# Editing a nanobody against an archaeal archease domain-containing protein

Target sequence: MSYEILEHPADEKFRTEGETIEKAFSDAVEAFSEIVGGEGGMYHHDIEVESEGYEPLLFDFLDELIFLQDTEGVVVSSAEELEIEDTDEGHRLTAKIVVDNISDEMALLDIKAPTYSEMKVDHEDGKWVLQAVLDI

Starting nanobody (VHH): DVQLVESGGGLVQAGGSLRLSCAASGFTISDSNTYWGRQAPGKGREWVSGIAGDGGSTAYASSVKGRFTISRDNAKNTLYLQMNNLKPEDTALYYCAKRASRGRRKRYWGQGTQVTVSS

The site on this archease is largely acidic. Target Glu55, Pro56, Phe59, Asp60, Asp63 and Phe67 form a helical surface, flanked by loop residues Glu52, Glu89 and Tyr116. Numbering is sequential along each chain and follows no antibody scheme. All structures and effects of edits here are computed, not measured.

Each trial edits the incumbent, meaning the best design so far, and edits carry forward only where stated.

## Trial 1: p.Ser101Gly

Binder Ser101, in CDR3, makes no lasting contact with the target. The edit is expected to strengthen the complex, and it carries forward.

Gly101 has no steady partner either, but binder Arg99 gains packing and a salt bridge with target Glu64. Glycine's backbone freedom may let the loop position that arginine better.

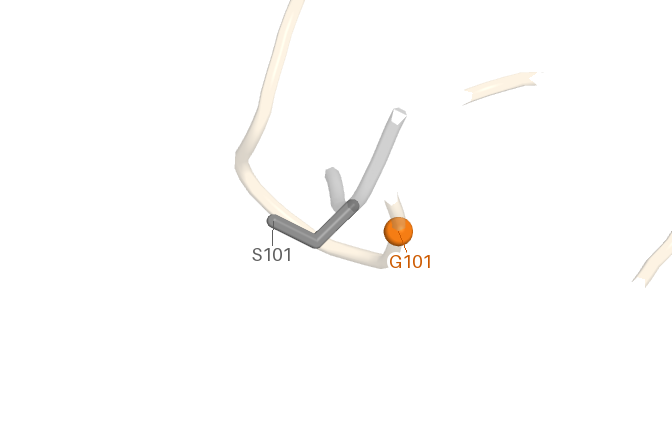
The p.Ser101Gly site, with no target residue near enough to draw; close-ups show old side chains in gray, new ones in orange and target residues in blue. Only one of the repeated predictions is pictured each time, with dashes for its possible hydrogen bonds; the text follows the consensus of the predictions, so the two can differ.

## Trial 2: p.Ser57Phe

In CDR2, binder Ser57 rests against target Tyr116 and hydrogen-bonds to its backbone. The predicted binding call is a large loss.

The variant cannot be placed reliably on the target. Phenylalanine has no hydroxyl to offer, and its ring is probably too bulky so close to the target's main chain.

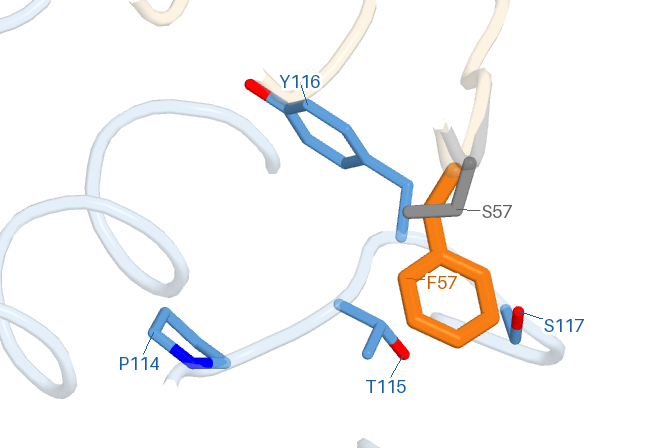
The p.Ser57Phe variant laid onto the earlier pose, beside target Pro114, Thr115, Tyr116 and Ser117.

## Trial 3: p.Asp54Tyr + p.Ala100Ile

Binder Asp54 (CDR2) grazes target Lys112 and Ala113, while Ala100 (CDR3) has no steady partner. For this pair, the computed binding verdict is unfavorable.

Tyr54 lies against target Lys112, Ala113 and Asp135, and Ile100 stays unengaged. However, binder Arg99 stops packing against target Glu64, and binder Arg102 loses a hydrogen bond to the target Lys112 backbone. The branched isoleucine may disturb CDR3, though neither edit is isolated.

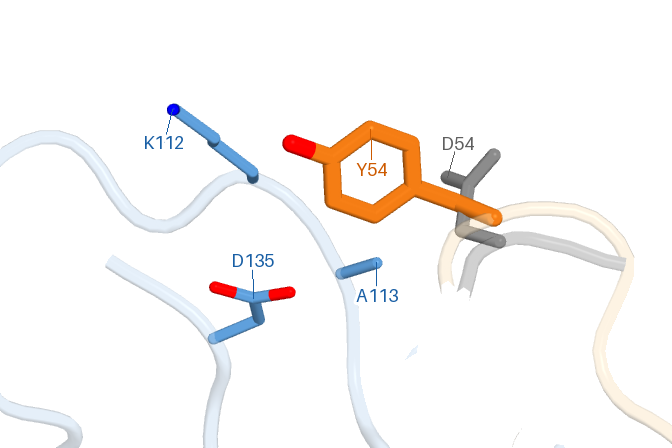
The p.Asp54Tyr edit beside target Lys112, Ala113 and Asp135.

## Trial 4: p.Ser57Leu + p.Thr58Leu

Binder Ser57 holds the backbone of target Tyr116, a residue that its CDR2 neighbor Thr58 only brushes. These edits are expected to weaken the complex greatly.

No dependable binding geometry emerges. Leucine, like phenylalanine, replaces the small polar side chain at 57 with hydrophobic bulk, which may suffice to explain the loss, although Leu58 could contribute.

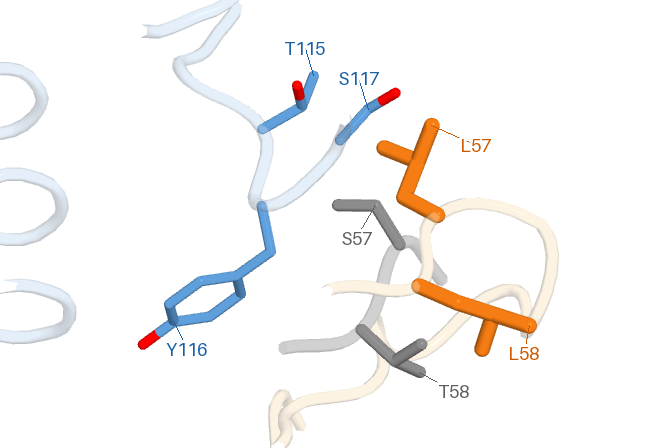
The p.Ser57Leu + p.Thr58Leu edits beside target Thr115, Tyr116 and Ser117.

## Trial 5: p.Ile51Leu + p.Arg105Ser

Binder Ile51 (CDR2) skims target Tyr116, and Arg105 (CDR3) lies against target Glu48 in a salt bridge. The modelled binding call is essentially no change, so the incumbent stays.

Leu51 keeps the faint contact, while Ser105 hardly reaches Glu48. That salt bridge seems to contribute little, as is common for ion pairs competing with water.

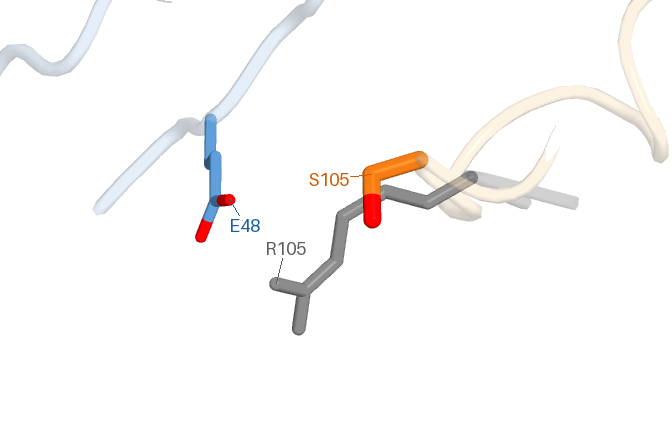
The p.Arg105Ser edit beside target Glu48.

## Trial 6: p.Asn33Thr + p.Ala59Tyr + p.Arg102Val

Binder Asn33 (CDR1) sits against target Phe59, and binder Ala59 (CDR2) against target Tyr116. Arg102 (CDR3) contacts target Phe67, salt-bridges Asp63 and hydrogen-bonds to the Lys112 backbone. Looking at all three edits, the predicted verdict is strongly unfavorable.

There is no trustworthy pose to inspect. Valine lacks arginine's reach and charge, and tyrosine may crowd target Tyr116, but no single edit can be blamed.

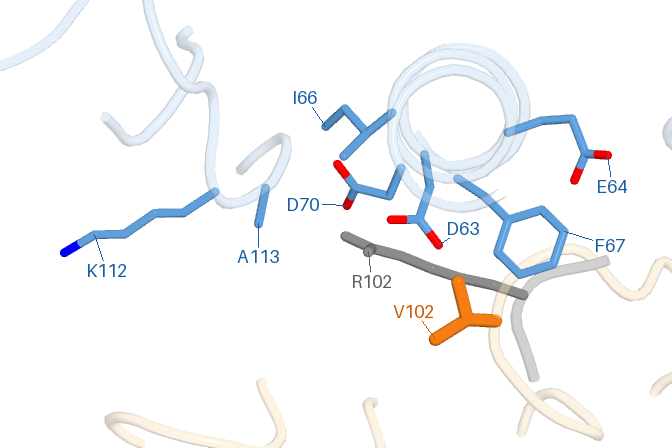
The p.Arg102Val edit among target residues including Asp63, Glu64, Phe67 and Lys112.

## Trial 7: p.Tyr35Met + p.Asp54Tyr + p.Gly55Glu

Binder Tyr35 (CDR1) touches and hydrogen-bonds to target Glu52. In CDR2, Asp54 brushes target Lys112 and Ala113, and Gly55 has no regular contact. This set is expected to strengthen the complex, and all three edits join the incumbent.

Met35 still lies against Glu52, without the hydrogen bond. Tyr54 settles onto Lys112 and Ala113, and binder Glu55 reaches target Thr115. Broader CDR2 coverage plausibly helps, but the credit belongs to the set, especially as Tyr54 also appears in the losing pair of trial 3.

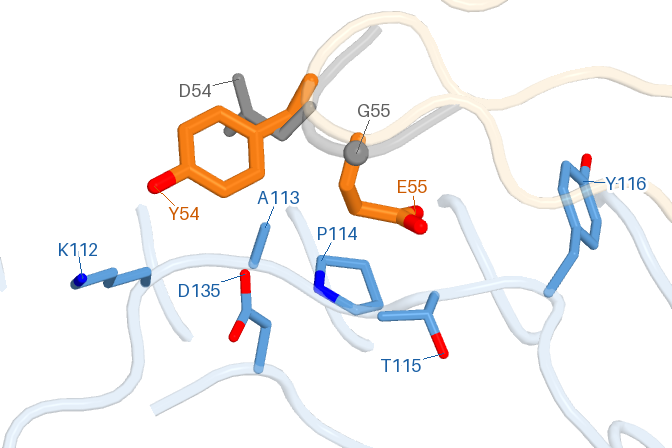
The p.Asp54Tyr + p.Gly55Glu edits beside target Lys112 through Tyr116 and Asp135.

## Trial 8: p.Ala59His + p.Arg105Tyr

Binder Ala59 nestles against target Tyr116, and binder Arg105 pairs with target Glu48. The computed binding call is a large loss.

His59 touches target Glu55 as well as Tyr116, Tyr105 only grazes Glu48, and framework Arg45 gains packing with target Glu89. The added contacts do not explain the drop. Since losing Arg105 is tolerated in trial 5, extra bulk at binder position 59 is the likelier cause.

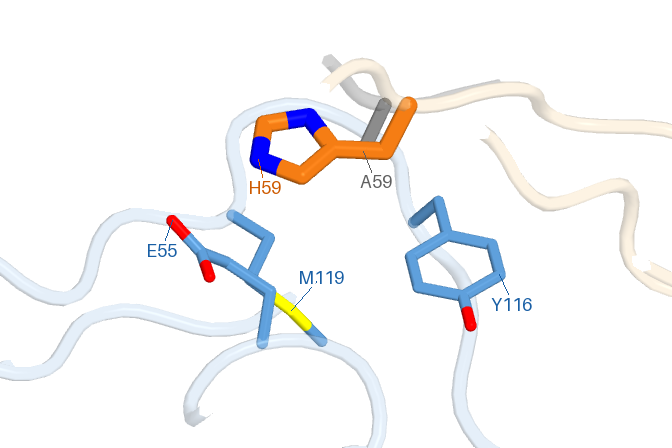
The p.Ala59His edit beside target Glu55, Tyr116 and Met119.

## Trial 9: p.Asn33Tyr + p.Ser57Asn + p.Arg102Ser

Binder Asn33 meets target Phe59. Binder Ser57 bonds to the target Tyr116 backbone and touches Ser117, while binder Arg102 lies along target Ile66 and Phe67 and pairs with Asp63. Taken together, the predicted verdict is strongly unfavorable.

The variant finds no convincing pose. Disturbing a backbone hydrogen bond and a salt bridge at once is a plausible cause, though the individual effects cannot be separated.

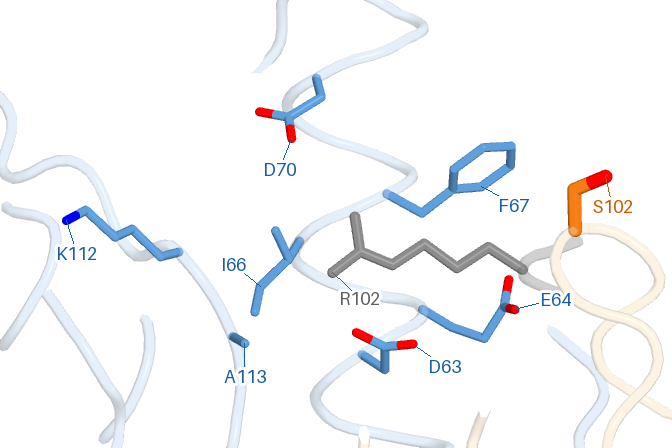
The p.Arg102Ser edit laid onto the earlier pose, near target Asp63, Glu64, Ile66 and Phe67.

## Trial 10: p.Ile51Lys

Binder Ile51 makes only glancing contact with target Tyr116. The edit is expected to leave the complex about unchanged, and it is not kept.

Lys51 is just as marginal. With both leucine and lysine tolerated, this side chain appears to play little part in recognition.

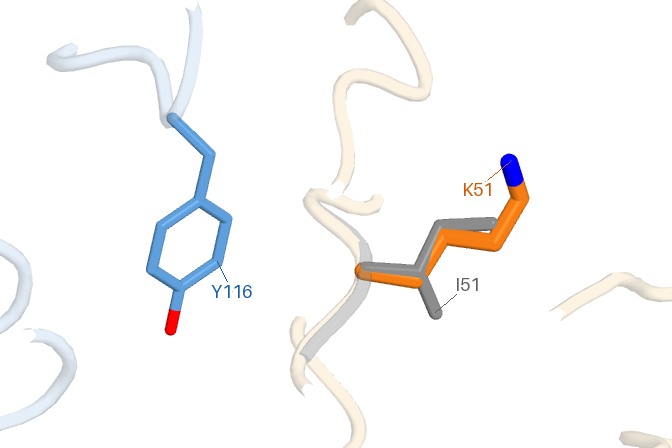
The p.Ile51Lys edit beside target Tyr116.

## Trial 11: p.Tyr54Lys + p.Arg102Lys

Binder Tyr54 covers target Lys112 and Ala113, and binder Arg102 engages target Asp63, Ile66 and Phe67. The modelled binding call is a large loss.

Lys54 has no steady contact, and Lys102 keeps only Phe67. Binder Arg99 switches from target Glu64 to Asp60, and binder Arg105 loses packing with target Glu48, although binder Arg107 gains a hydrogen bond to target Ser51. Charge alone may be insufficient at 102, where arginine's flat guanidinium offers more packing and hydrogen bonding than an amine. The edit at 54 may share the blame.

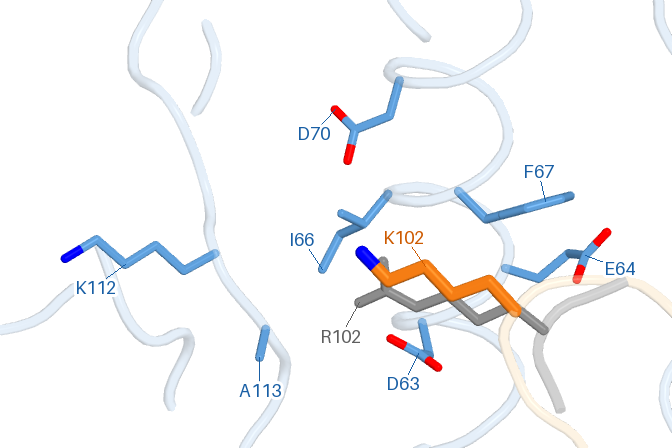
The p.Arg102Lys edit among target residues including Asp63, Glu64, Ile66 and Phe67.

## Trial 12: p.Gly103Ala

The backbone of binder Gly103 (CDR3) hydrogen-bonds to target Glu64. Looking at this edit, the predicted verdict is unfavorable.

Ala103 loses that bond, binder Arg99 trades target Glu64 for Asp60, and binder Arg105 stops resting on target Glu48. One methyl group apparently reshapes the loop, perhaps because the original conformation needs glycine's backbone angles.

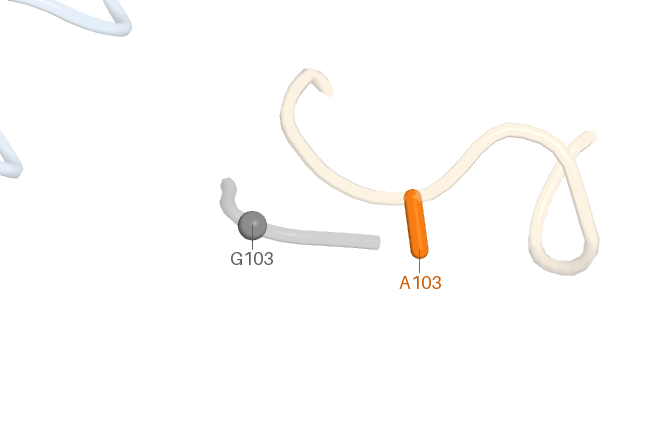
The p.Gly103Ala site, with the old binder laid onto the new pose and no target residue near enough to draw.

## Trial 13: p.Arg107Tyr

Binder Arg107 (CDR3) salt-bridges target Glu52 and hydrogen-bonds to the target Glu50 backbone. The edit is expected to weaken the complex.

Tyr107 instead touches target Ser51 and hydrogen-bonds to Asp60. Binder Arg99 gains salt bridges to target Asp60 and Asp63, and binder Met35 reaches target Pro56. These contacts do not clearly explain the loss, though a rigid ring may fit this acidic region awkwardly.

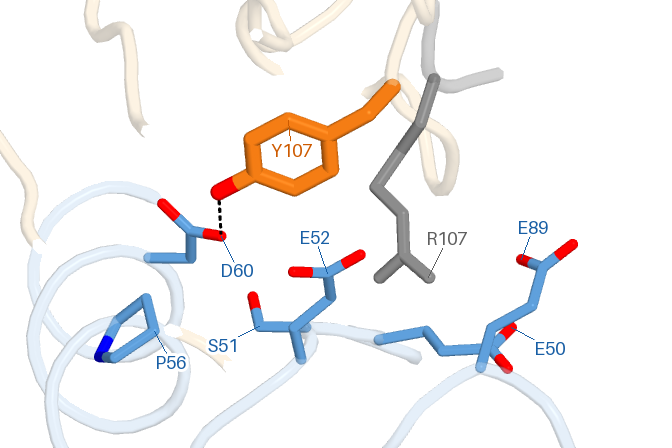
The p.Arg107Tyr edit near target Glu50, Ser51, Glu52 and Asp60.

## Trial 14: p.Tyr54Arg + p.Arg107Asn

Binder Tyr54 rests on target Lys112 and Ala113, while binder Arg107 holds target Glu50 and Glu52. The computed binding call is a loss.

Arg54 salt-bridges target Asp135 but also presses against the like-charged Lys112, so repulsion may offset the new pair. Asn107 hydrogen-bonds to Glu52, and binder Arg99 leaves target Glu64 for Ser51, Glu52 and Asp60. With both loops changed, the cause remains uncertain.

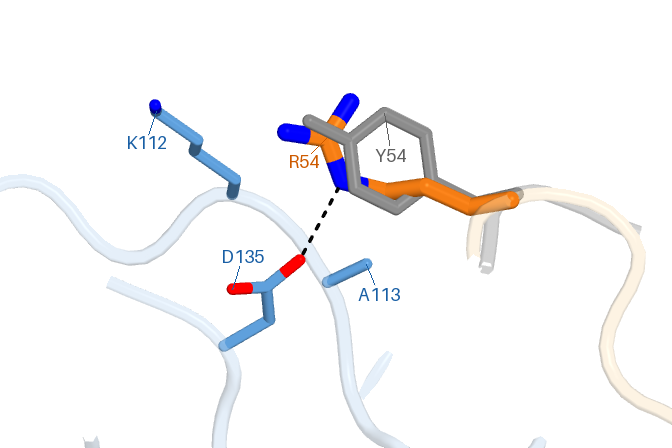
The p.Tyr54Arg edit beside target Lys112, Ala113 and Asp135.

## Trial 15: p.Tyr54Asn + p.Ala97Leu

Binder Tyr54 lies over target Lys112 and Ala113, and Ala97 (CDR3) just reaches target Glu52. For these two edits, the predicted verdict is unfavorable.

Asn54 retains only a faint touch on Ala113. Leu97 makes fuller contact with Glu52, while binder Arg99 moves from target Glu64 to Ser51 and Asp60. Lost aromatic packing, a nudged CDR3 or both could be responsible.

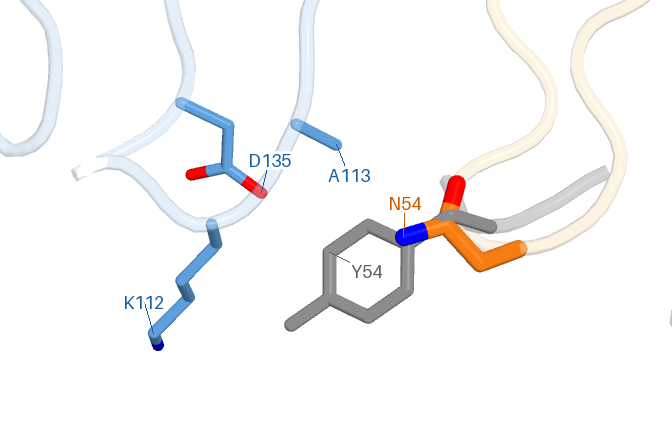
The p.Tyr54Asn edit beside target Lys112, Ala113 and Asp135.

## Trial 16: p.Asn33Asp + p.Arg107Gly

Binder Asn33 leans on target Phe59, and binder Arg107 bonds to the target Glu50 backbone and pairs with Glu52. These edits are expected to strengthen the complex, and both are kept.

Asp33 only brushes Phe59, and Gly107 has no steady contact. Binder Arg99 leaves target Glu64 to take over Glu52, binder Ala52 gains packing with target Tyr116, and binder Arg102 loses packing with target Asp63 but keeps the salt bridge. Unlike tyrosine or asparagine, glycine clears position 107 entirely, which may let the interface settle. Asp33 could also contribute.

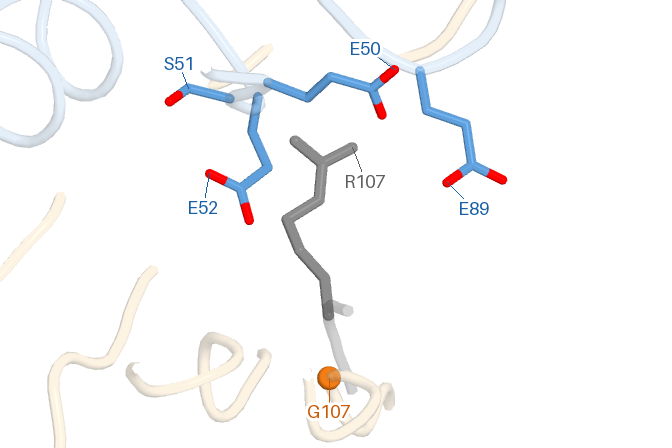
The p.Arg107Gly edit beside target Glu50, Ser51, Glu52 and Glu89.

## The resulting design

The best design carries p.Asn33Asp + p.Tyr35Met + p.Asp54Tyr + p.Gly55Glu + p.Ser101Gly + p.Arg107Gly. It is predicted to bind far better than the start, with a confidently modelled interface.

Final sequence: DVQLVESGGGLVQAGGSLRLSCAASGFTISDSDTMWGRQAPGKGREWVSGIAGYEGSTAYASSVKGRFTISRDNAKNTLYLQMNNLKPEDTALYYCAKRAGRGRRKGYWGQGTQVTVSS

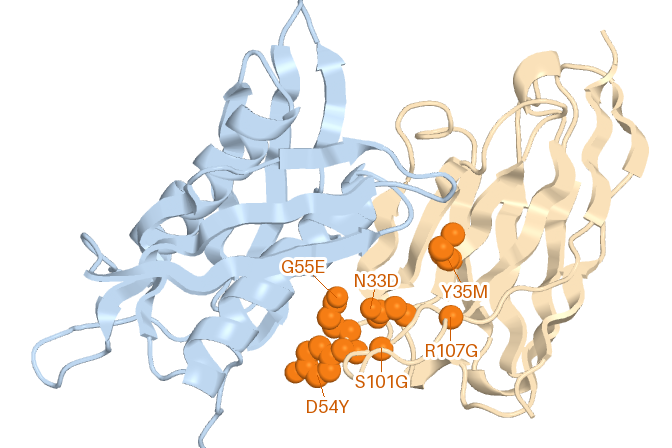
The whole final complex, with the target pale blue, the binder pale orange and side chains that differ from the start as orange spheres.

## What this target wants

The predictions favor two CDR3 arginines facing the acidic surface. Binder Arg99 pairs with target Glu52 and Asp60, while binder Arg102 pairs with target Asp63 and Glu64 and lies on Phe67. Around them, glycine is favored at 101 and 103, and at 107 in combination with Asp33.

Near target Tyr116, the predictions favor small binder residues: Ala52, Ala59 and especially the hydrogen-bonding Ser57. Larger hydrophobic side chains suit target Glu52, which is met by binder Met35, Trp47 and Trp109. Framework Arg45 adds a salt bridge to target Glu89, and binder Glu55 contacts target Thr115.

The predictions argue against bulk at binder position 57, alanine at 103 and tyrosine at 107. On evidence from combined edits only, they also discourage rings at 59, positive charge at 54 and replacing Arg102, even with lysine.